# Antibody Fv changes at the interface with a GIY-YIG nuclease family protein

The target was a bacterial GIY-YIG nuclease family protein.

Target sequence: MWYVYILENQVAHFYVGVTKDVLARLQQHNEGSVSSTKSRRPWKIRTYVGFDNELRARHFESYLKSGSGRAFQKRHF

Starting Fv (residues labelled VH or VL, numbered sequentially along each chain): VH: QVQLVESGGGVVQPGRSLRLSCAASGFTFEDYFMHWIRQSPGKGLEWVAIILTDGDQTYYADSVKGRFTISRDNSKNTLYLQMNSLRAEDTAVYYCAKNNFYPEDFDIAIDVWGQGTTVTVSS VL: DIQMTQSPSTLSTSVGDRVTITCRASQSISNYLAWYQQKPGKAPKLLIYKASTLQSGVPSRFSGSGSGTEFTLTISSLQPDDFATYYCQQDDNFFTFGQGTKLEIK

In silico complex, binder last:
Amino acid sequence: MWYVYILENQVAHFYVGVTKDVLARLQQHNEGSVSSTKSRRPWKIRTYVGFDNELRARHFESYLKSGSGRAFQKRHF
Amino acid sequence: QVQLVESGGGVVQPGRSLRLSCAASGFTFEDYFMHWIRQSPGKGLEWVAIILTDGDQTYYADSVKGRFTISRDNSKNTLYLQMNSLRAEDTAVYYCAKNNFYPEDFDIAIDVWGQGTTVTVSS
Amino acid sequence: DIQMTQSPSTLSTSVGDRVTITCRASQSISNYLAWYQQKPGKAPKLLIYKASTLQSGVPSRFSGSGSGTEFTLTISSLQPDDFATYYCQQDDNFFTFGQGTKLEIK
Repeated sequence: MWYVYILENQVAHFYVGVTKDVLARLQQHNEGSVSSTKSRRPWKIRTYVGFDNELRARHFESYLKSGSGRAFQKRHF
Repeated sequence: QVQLVESGGGVVQPGRSLRLSCAASGFTFEDYFMHWIRQSPGKGLEWVAIILTDGDQTYYADSVKGRFTISRDNSKNTLYLQMNSLRAEDTAVYYCAKNNFYPEDFDIAIDVWGQGTTVTVSS
Repeated sequence: DIQMTQSPSTLSTSVGDRVTITCRASQSISNYLAWYQQKPGKAPKLLIYKASTLQSGVPSRFSGSGSGTEFTLTISSLQPDDFATYYCQQDDNFFTFGQGTKLEIK
């Protein structure tokens, strides 16, 4: 199972990623082990969606980072 | 309308290299995964490689792994295939193809193909 | 390593006939299957994805069914434009294509 997850910090910044273990990955973000997110800690899980296929999960991650995906997030998440 | 136009095919000797290009238009190129797929009379349709949106993630068929490199330049809307150590069995029509994402059901498909460019590897 | 096997390899048919083409996967691929049409000298054209979902612009006489290892493409009433080669393709574990089914007049 592949999870596309959305993190949110206290000032409403968002981070989108893919993982096989959401809770373990959240811990890595909050430990400062992820360079792109360490300066804006702490993070919490806002949403995650499970996929049974890696490429479908990775394309959804890419979609969420696009302009169309921002509109999708506002309507549904 | 989505268009994909391949170029760079030709006749080359075994062991040589060739670089294919694909010019994309009619869609936001940087938002979609892209494929190379080839077709030969002996093996039919064969997937070759996929590249994700930022170019950092690539996947290859076992038959080409270590010899072929897929890449993209999102500023030029262009997909590339570098083919090294070419073999007779690499002789095919090479298609550039777009991988679509369907947000309504979270699925994918190879929805648009170019017309192909022919690579012939012969002594 | 998912192998896709189509049957028949060639099918002789007439305009107006109902046509069924079968595709078998070497292991379960859920419903992660697409169908393509290819005419001589042209690139493949997507007809169906997710086993049964019709791609935009494809005539409703085309339909797909199946899940797991057995899939069918059906053309309910064959038109002259439908004589072509048809390929199934799995996208559960990367991508593999069937060997094709050539649909011929007669």

All structures and binding changes described here are computed predictions rather than experimental observations.

## CDR-L1 and CDR-H2

Round 1 concerned VH Y32R + VL Y32F. VH Tyr32 grazed target His59, while VL Tyr32 hydrogen-bonded to target Asp52 and packed against Asp52, Asn53 and Arg56. The pair was predicted to hurt binding greatly. VH Arg32 found no stable partner, and VL Phe32, lacking the hydroxyl, kept only the Arg56 packing.

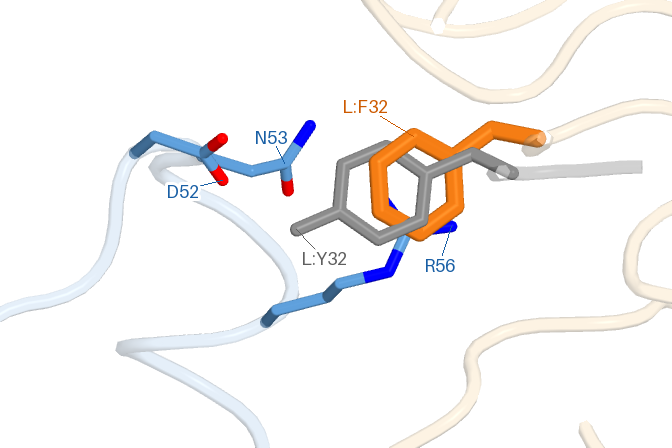
VL Y32F beside target Asp52, Asn53 and Arg56, with the old side chain gray, the new one orange and target residues blue. The close-ups each come from a single predicted structure, whose polar contacts are dashed; the discussion ignores those that don't recur across predictions.

Round 2 tried VL Y32S + D92E; VL Asp92 had a backbone hydrogen bond to target Asn53. Incorporating both was predicted to reduce affinity sharply. VL Ser32 hydrogen-bonded to Arg56 but lost the ring's packing. VL Glu92 formed a salt bridge with Arg56 yet approached Asp52, a possible source of repulsion.

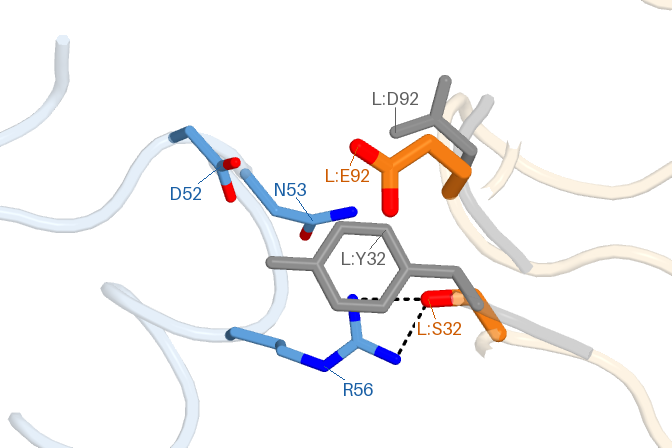
VL Y32S + D92E beside target Asp52, Asn53 and Arg56.

Round 3, VH Q57L + VL Y32I, replaced a glutamine that brushed target Arg58 and, again, the tyrosine beside Asp52. The modelled complex bound far less tightly than the incumbent. Its pose was too uncertain to interpret.

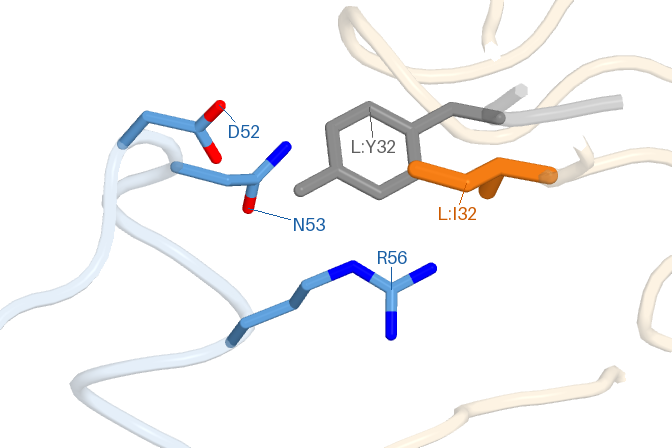
VL Y32I beside target Asp52, Asn53 and Arg56.

Round 4 combined VH Q57W with VL D91S + D92Y. VL Asp91, in CDR-L3, had held target Arg56 through a salt bridge and a backbone hydrogen bond. The set was predicted to hurt binding. VH Trp57 hydrogen-bonded to Glu54 and packed against Glu54, Leu55 and Arg58, and VL Tyr92 hydrogen-bonded to Asp52. However, VL Ser91 hardly reached Arg56, which may have outweighed those gains.

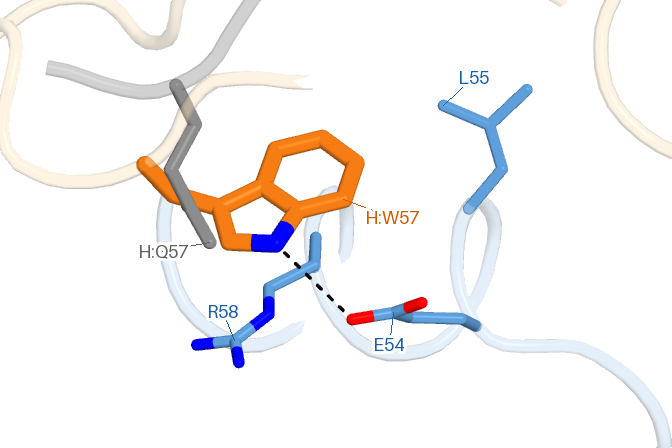
VH Q57W beside target Glu54, Leu55 and Arg58.

Round 5 introduced VH Q57F + A109T and VL T53S; of the old residues, only VH Gln57 touched the target, and lightly. Computed affinity fell steeply. VH Phe57 packed against Arg58, while the other two made no lasting contact. Elsewhere, CDR-H3 lost packing against target Phe60 and Phe72, but the cause was unclear.

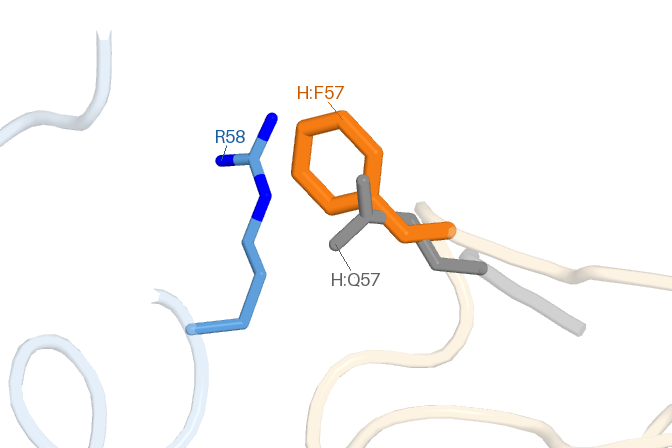
VH Q57F beside target Arg58.

## CDR-H3 and its neighbours

In round 6, VH Y32W + N100D + D107N replaced two residues grazing target His59 and an aspartate salt-bridged to Arg56. The variant was predicted to bind much less tightly than the incumbent. VH Trp32 and VH Asp100 had no stable contacts, and neutral VH Asn107 scarcely met Arg56. The lost charge pair may have mattered in this setting, but was not tested alone.

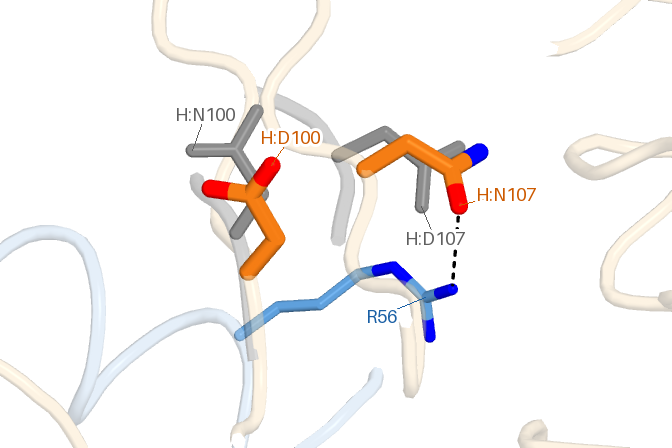
VH N100D + D107N near target Arg56.

Round 7 paired VH I108D with VL D91Y. VH Ile108 had packed against target Arg56 and His59, and VL Asp91 had also engaged Arg56. The pair hurt predicted binding severely, and no reliable pose emerged. A charge in a packing position, or a bulky ring beside Arg56, could have been responsible.

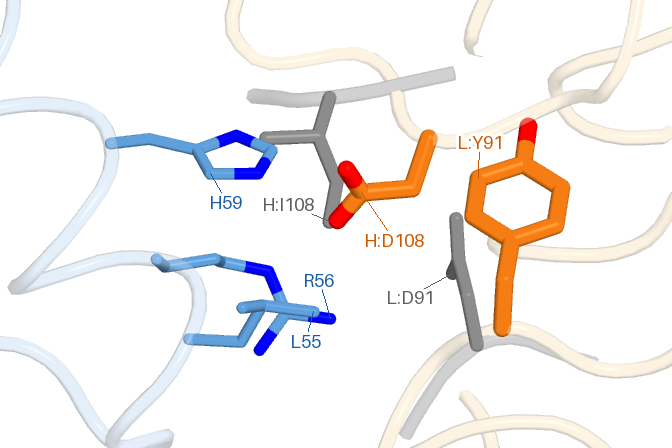
VH I108D + VL D91Y beside target Leu55, Arg56 and His59.

Round 8 tested VH F33T + F101I. VH Phe33 had lain against target Arg58 and His59, and VH Phe101 against His59, Phe60 and Tyr63. Incorporating both lowered predicted affinity. The smaller side chains kept His59 but lost Arg58 and Phe60, respectively, and new hydrogen bonds from VH Asp31 to Gly67 and Ser68 apparently did not compensate.

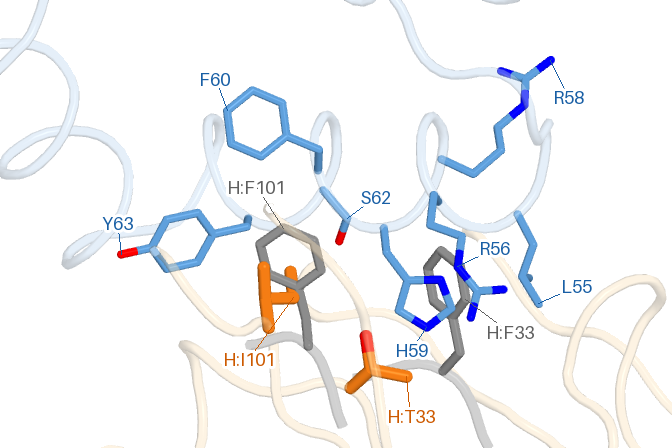
VH F33T + F101I near target Arg58, His59, Phe60 and Tyr63.

Round 9, VH F101M + VL D91Q, revisited that VH Phe101 ring and the VL Asp91 salt bridge. The modelled complex bound about as tightly as the incumbent, which was retained. VH Met101 packed only against His59, and VL Gln91 kept just the backbone bond to Arg56. Neither the wider aromatic packing nor this salt bridge seemed indispensable.

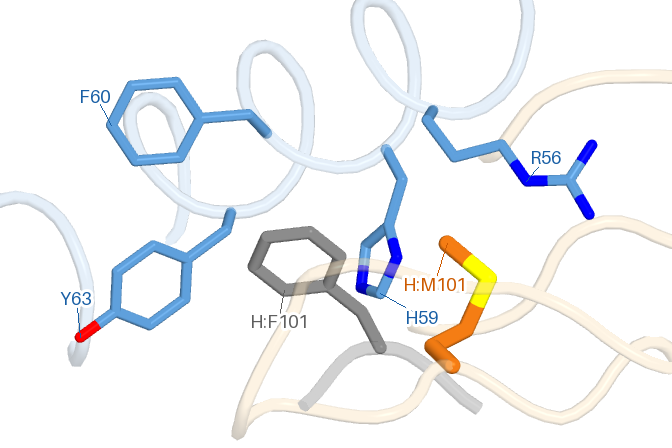
VH F101M near target His59, Phe60 and Tyr63.

Round 10 examined VH N99M + D107T with VL D91N. VH Asn99 had a backbone hydrogen bond to target His59, and both aspartates had paired with Arg56. The set was predicted to hurt binding badly. VH Met99 only skimmed His59, VH Thr107 made no stable contact, and VL Asn91 kept the backbone bond alone. Losing both salt bridges with little in exchange was a plausible cause.

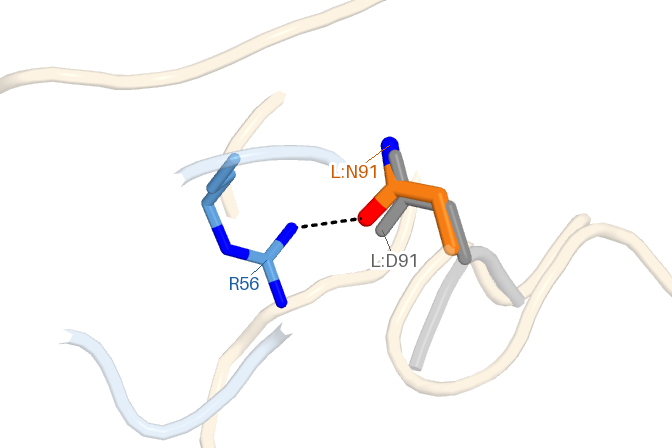
VL D91N beside target Arg56.

Round 11 applied VH Y59W + F101W, replacing a tyrosine hydrogen-bonded to target Glu54 and the ring lying against His59, Phe60 and Tyr63. Incorporating them reduced computed affinity. VH Trp59 traded the hydrogen bond for Leu55 packing, and VH Trp101 missed Phe60, suggesting that the larger rings fitted less well.

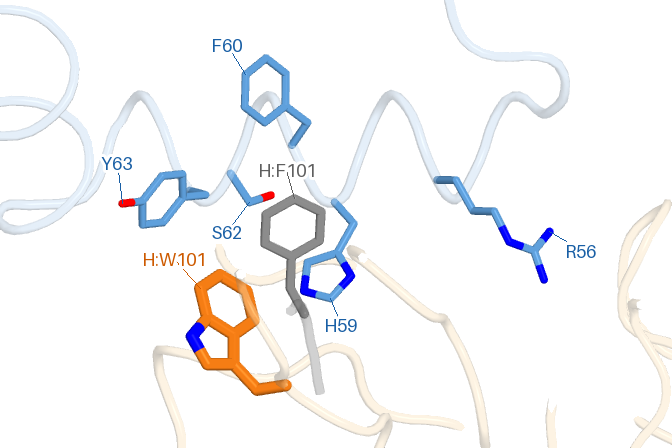
VH F101W near target His59, Phe60 and Tyr63.

Round 12 joined VH I108Q to VL Y32H + F94R. The first two old residues had packed against target Arg56, and VL Phe94 against Leu55. The variant was predicted to bind less tightly than the incumbent. VH Gln108 kept its packing and hydrogen-bonded to His59, while VL His32 retained the Asp52 bond with less packing. VL Arg94 lost Leu55, probably a poor partner for a charged group.

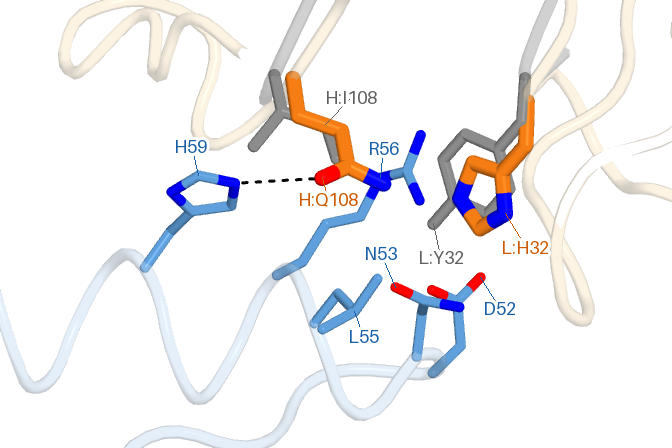
VH I108Q with VL Y32H near target Asp52, Arg56 and His59.

## The CDR-H3 and CDR-L3 junction

Round 13 concerned VH N99M + VL D91S, at the residues bonded to target His59 and Arg56, respectively. The pair was predicted to help binding and became the incumbent. VH Met99 packed against His59, and VL Ser91 kept the backbone bond to Arg56 while replacing the salt bridge with a hydrogen bond. Both changes had appeared in losing combinations, so their value probably depended on their neighbours.

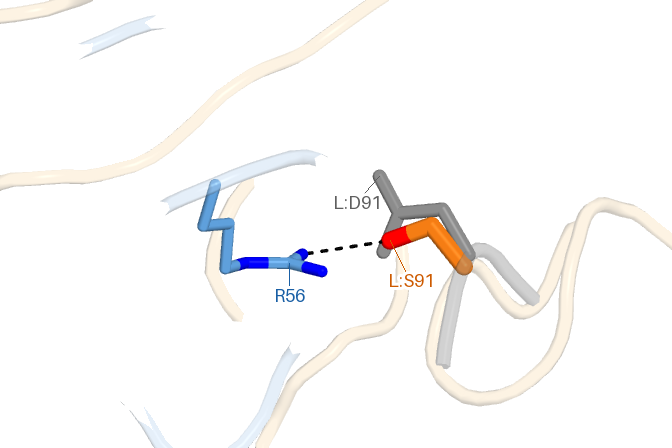
VL D91S beside target Arg56.

Round 14 added VH Q57W + M99D + D107T, replacing light contact with target Arg58, packing against His59, and a salt bridge and packing with Arg56. Incorporating them boosted predicted affinity, and all were carried forward. VH Trp57 hydrogen-bonded to Glu54 and packed against Glu54 and Arg58, while VH Asp99 both bonded to and packed against His59. VH Thr107 had no stable contact, and VL Tyr32 lost Asp52. The new contacts, including VH Phe106 and VL Asp92 engaging Arg56, may have offset these losses.

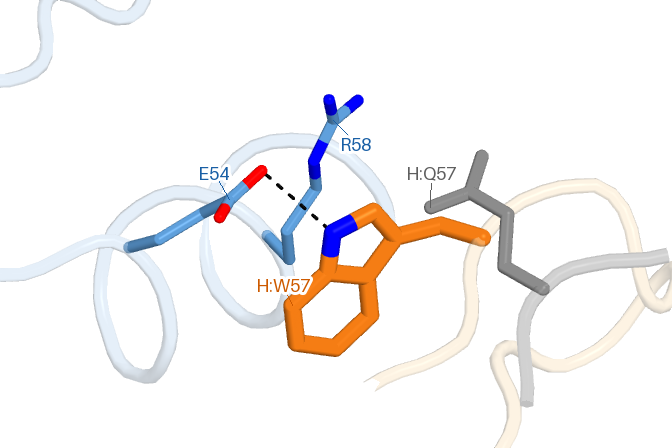
VH Q57W beside target Glu54 and Arg58.

Round 15 tried VH D99E + VL D92S. VH Asp99 contacted target His59; VL Asp92 had backbone bonds to Asn53 and Arg56 and a salt bridge with Arg56, but sat near Asp52. The modelled complex bound more tightly than the incumbent and replaced it. VH Glu99 preserved the His59 contacts, and VL Ser92 kept the backbone bonds. Relief of repulsion from Asp52 plausibly contributed, although neither change was isolated.

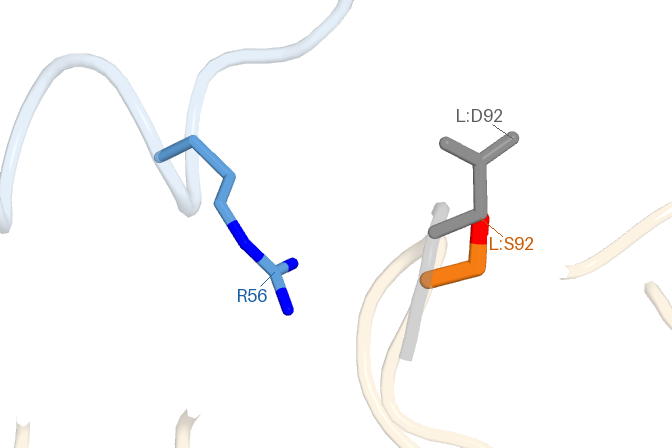
VL D92S beside target Arg56.

## Packing along the target helix

Round 16 combined VH F33N with VL Y32F + F94L. These rings had packed against target His59 and Ser62, Arg56, and Leu55, respectively. The set was predicted to hurt binding greatly. VL Phe32 retained Arg56, but VH Asn33 exchanged its packing for a Ser62 hydrogen bond, and VL Leu94 hardly reached Leu55. Reduced nonpolar contact was a likely cause.

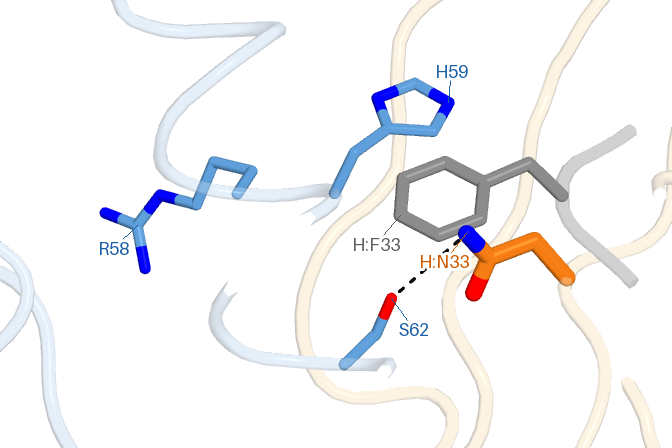
VH F33N near target Arg58, His59 and Ser62.

Round 17 introduced VH F33I + F106S + I108L. Besides the VH Phe33 contacts, VH Phe106 had covered target Phe51, Arg56 and Phe60, and VH Ile108 had covered Leu55, Arg56 and His59. Incorporating the changes cut computed affinity sharply. VH Ile33 lost Ser62, VH Leu108 lost His59, and VH Ser106 made only glancing contacts, probably leaving the target's aromatic patch uncovered.

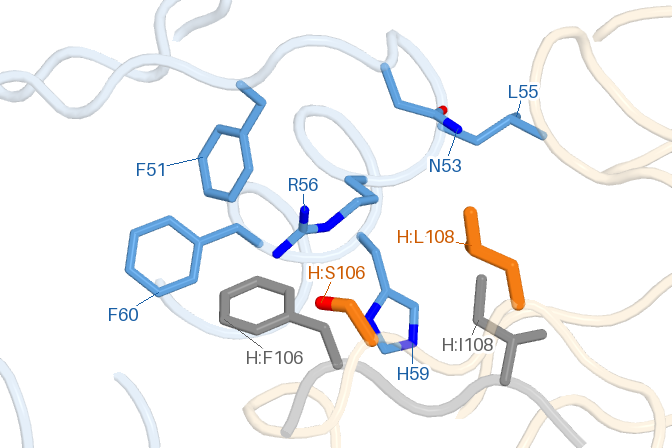
VH F106S + I108L near target Phe51, Leu55, Arg56, His59 and Phe60.

Round 18, VH I50T + W57V, replaced an isoleucine grazing target Leu55 and His59 and the tryptophan against Glu54 and Arg58. The variant was predicted to bind far less tightly than the incumbent. VH Thr50 only brushed Leu55, and VH Val57, presumably too short, lost Glu54 and scarcely reached Arg58.

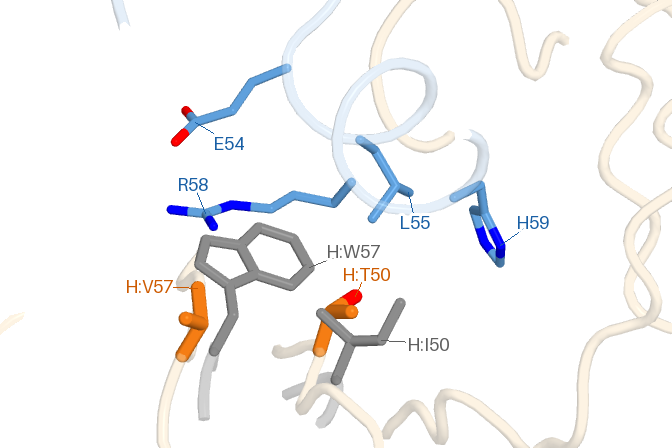
VH I50T + W57V near target Glu54, Leu55, Arg58 and His59.

## The interface as a whole

The best design came from round 15 and carried VH Q57W + N99E + D107T and VL D91S + D92S. It had a confidently modelled interface and far better predicted binding than the starting Fv.

Final Fv: VH: QVQLVESGGGVVQPGRSLRLSCAASGFTFEDYFMHWIRQSPGKGLEWVAIILTDGDWTYYADSVKGRFTISRDNSKNTLYLQMNSLRAEDTAVYYCAKENFYPEDFTIAIDVWGQGTTVTVSS VL: DIQMTQSPSTLSTSVGDRVTITCRASQSISNYLAWYQQKPGKAPKLLIYKASTLQSGVPSRFSGSGSGTEFTLTISSLQPDDFATYYCQQSSNFFTFGQGTKLEIK

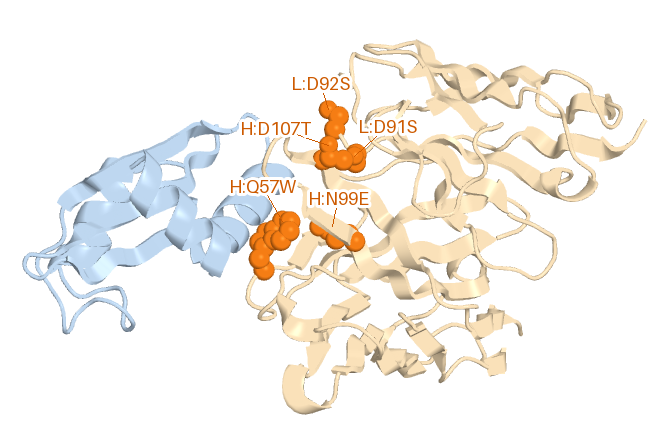
The final complex, with the target pale blue, the binder pale orange and side chains differing from the start as orange spheres.

The predictions favored close packing along the target helix from Glu54 to Tyr63, supported by hydrogen bonds. Target His59 was met by an acidic hydrogen-bond acceptor, VH Glu99, surrounded by VH Phe33, Phe101 and Ile108. Target Arg56 needed no salt bridge once it had packing from VL Tyr32 and VH Phe106 and Ile108, plus backbone bonds from VH Phe106 and small, neutral VL Ser91 and Ser92. Aromatic rings suited the remaining surface: VH Trp57 at Glu54 and Arg58, VL Phe94 and Phe95 at Leu55, and VH Phe106 at Phe51 and Phe60.

The predictions disfavored combinations that replaced VL Tyr32, shrank the rings at VH 33, 57 or 106 or VL 94, put charge into packing positions, or kept an acid near target Asp52 at VL 92. Because every round combined changes, these preferences describe residues in context rather than independent effects.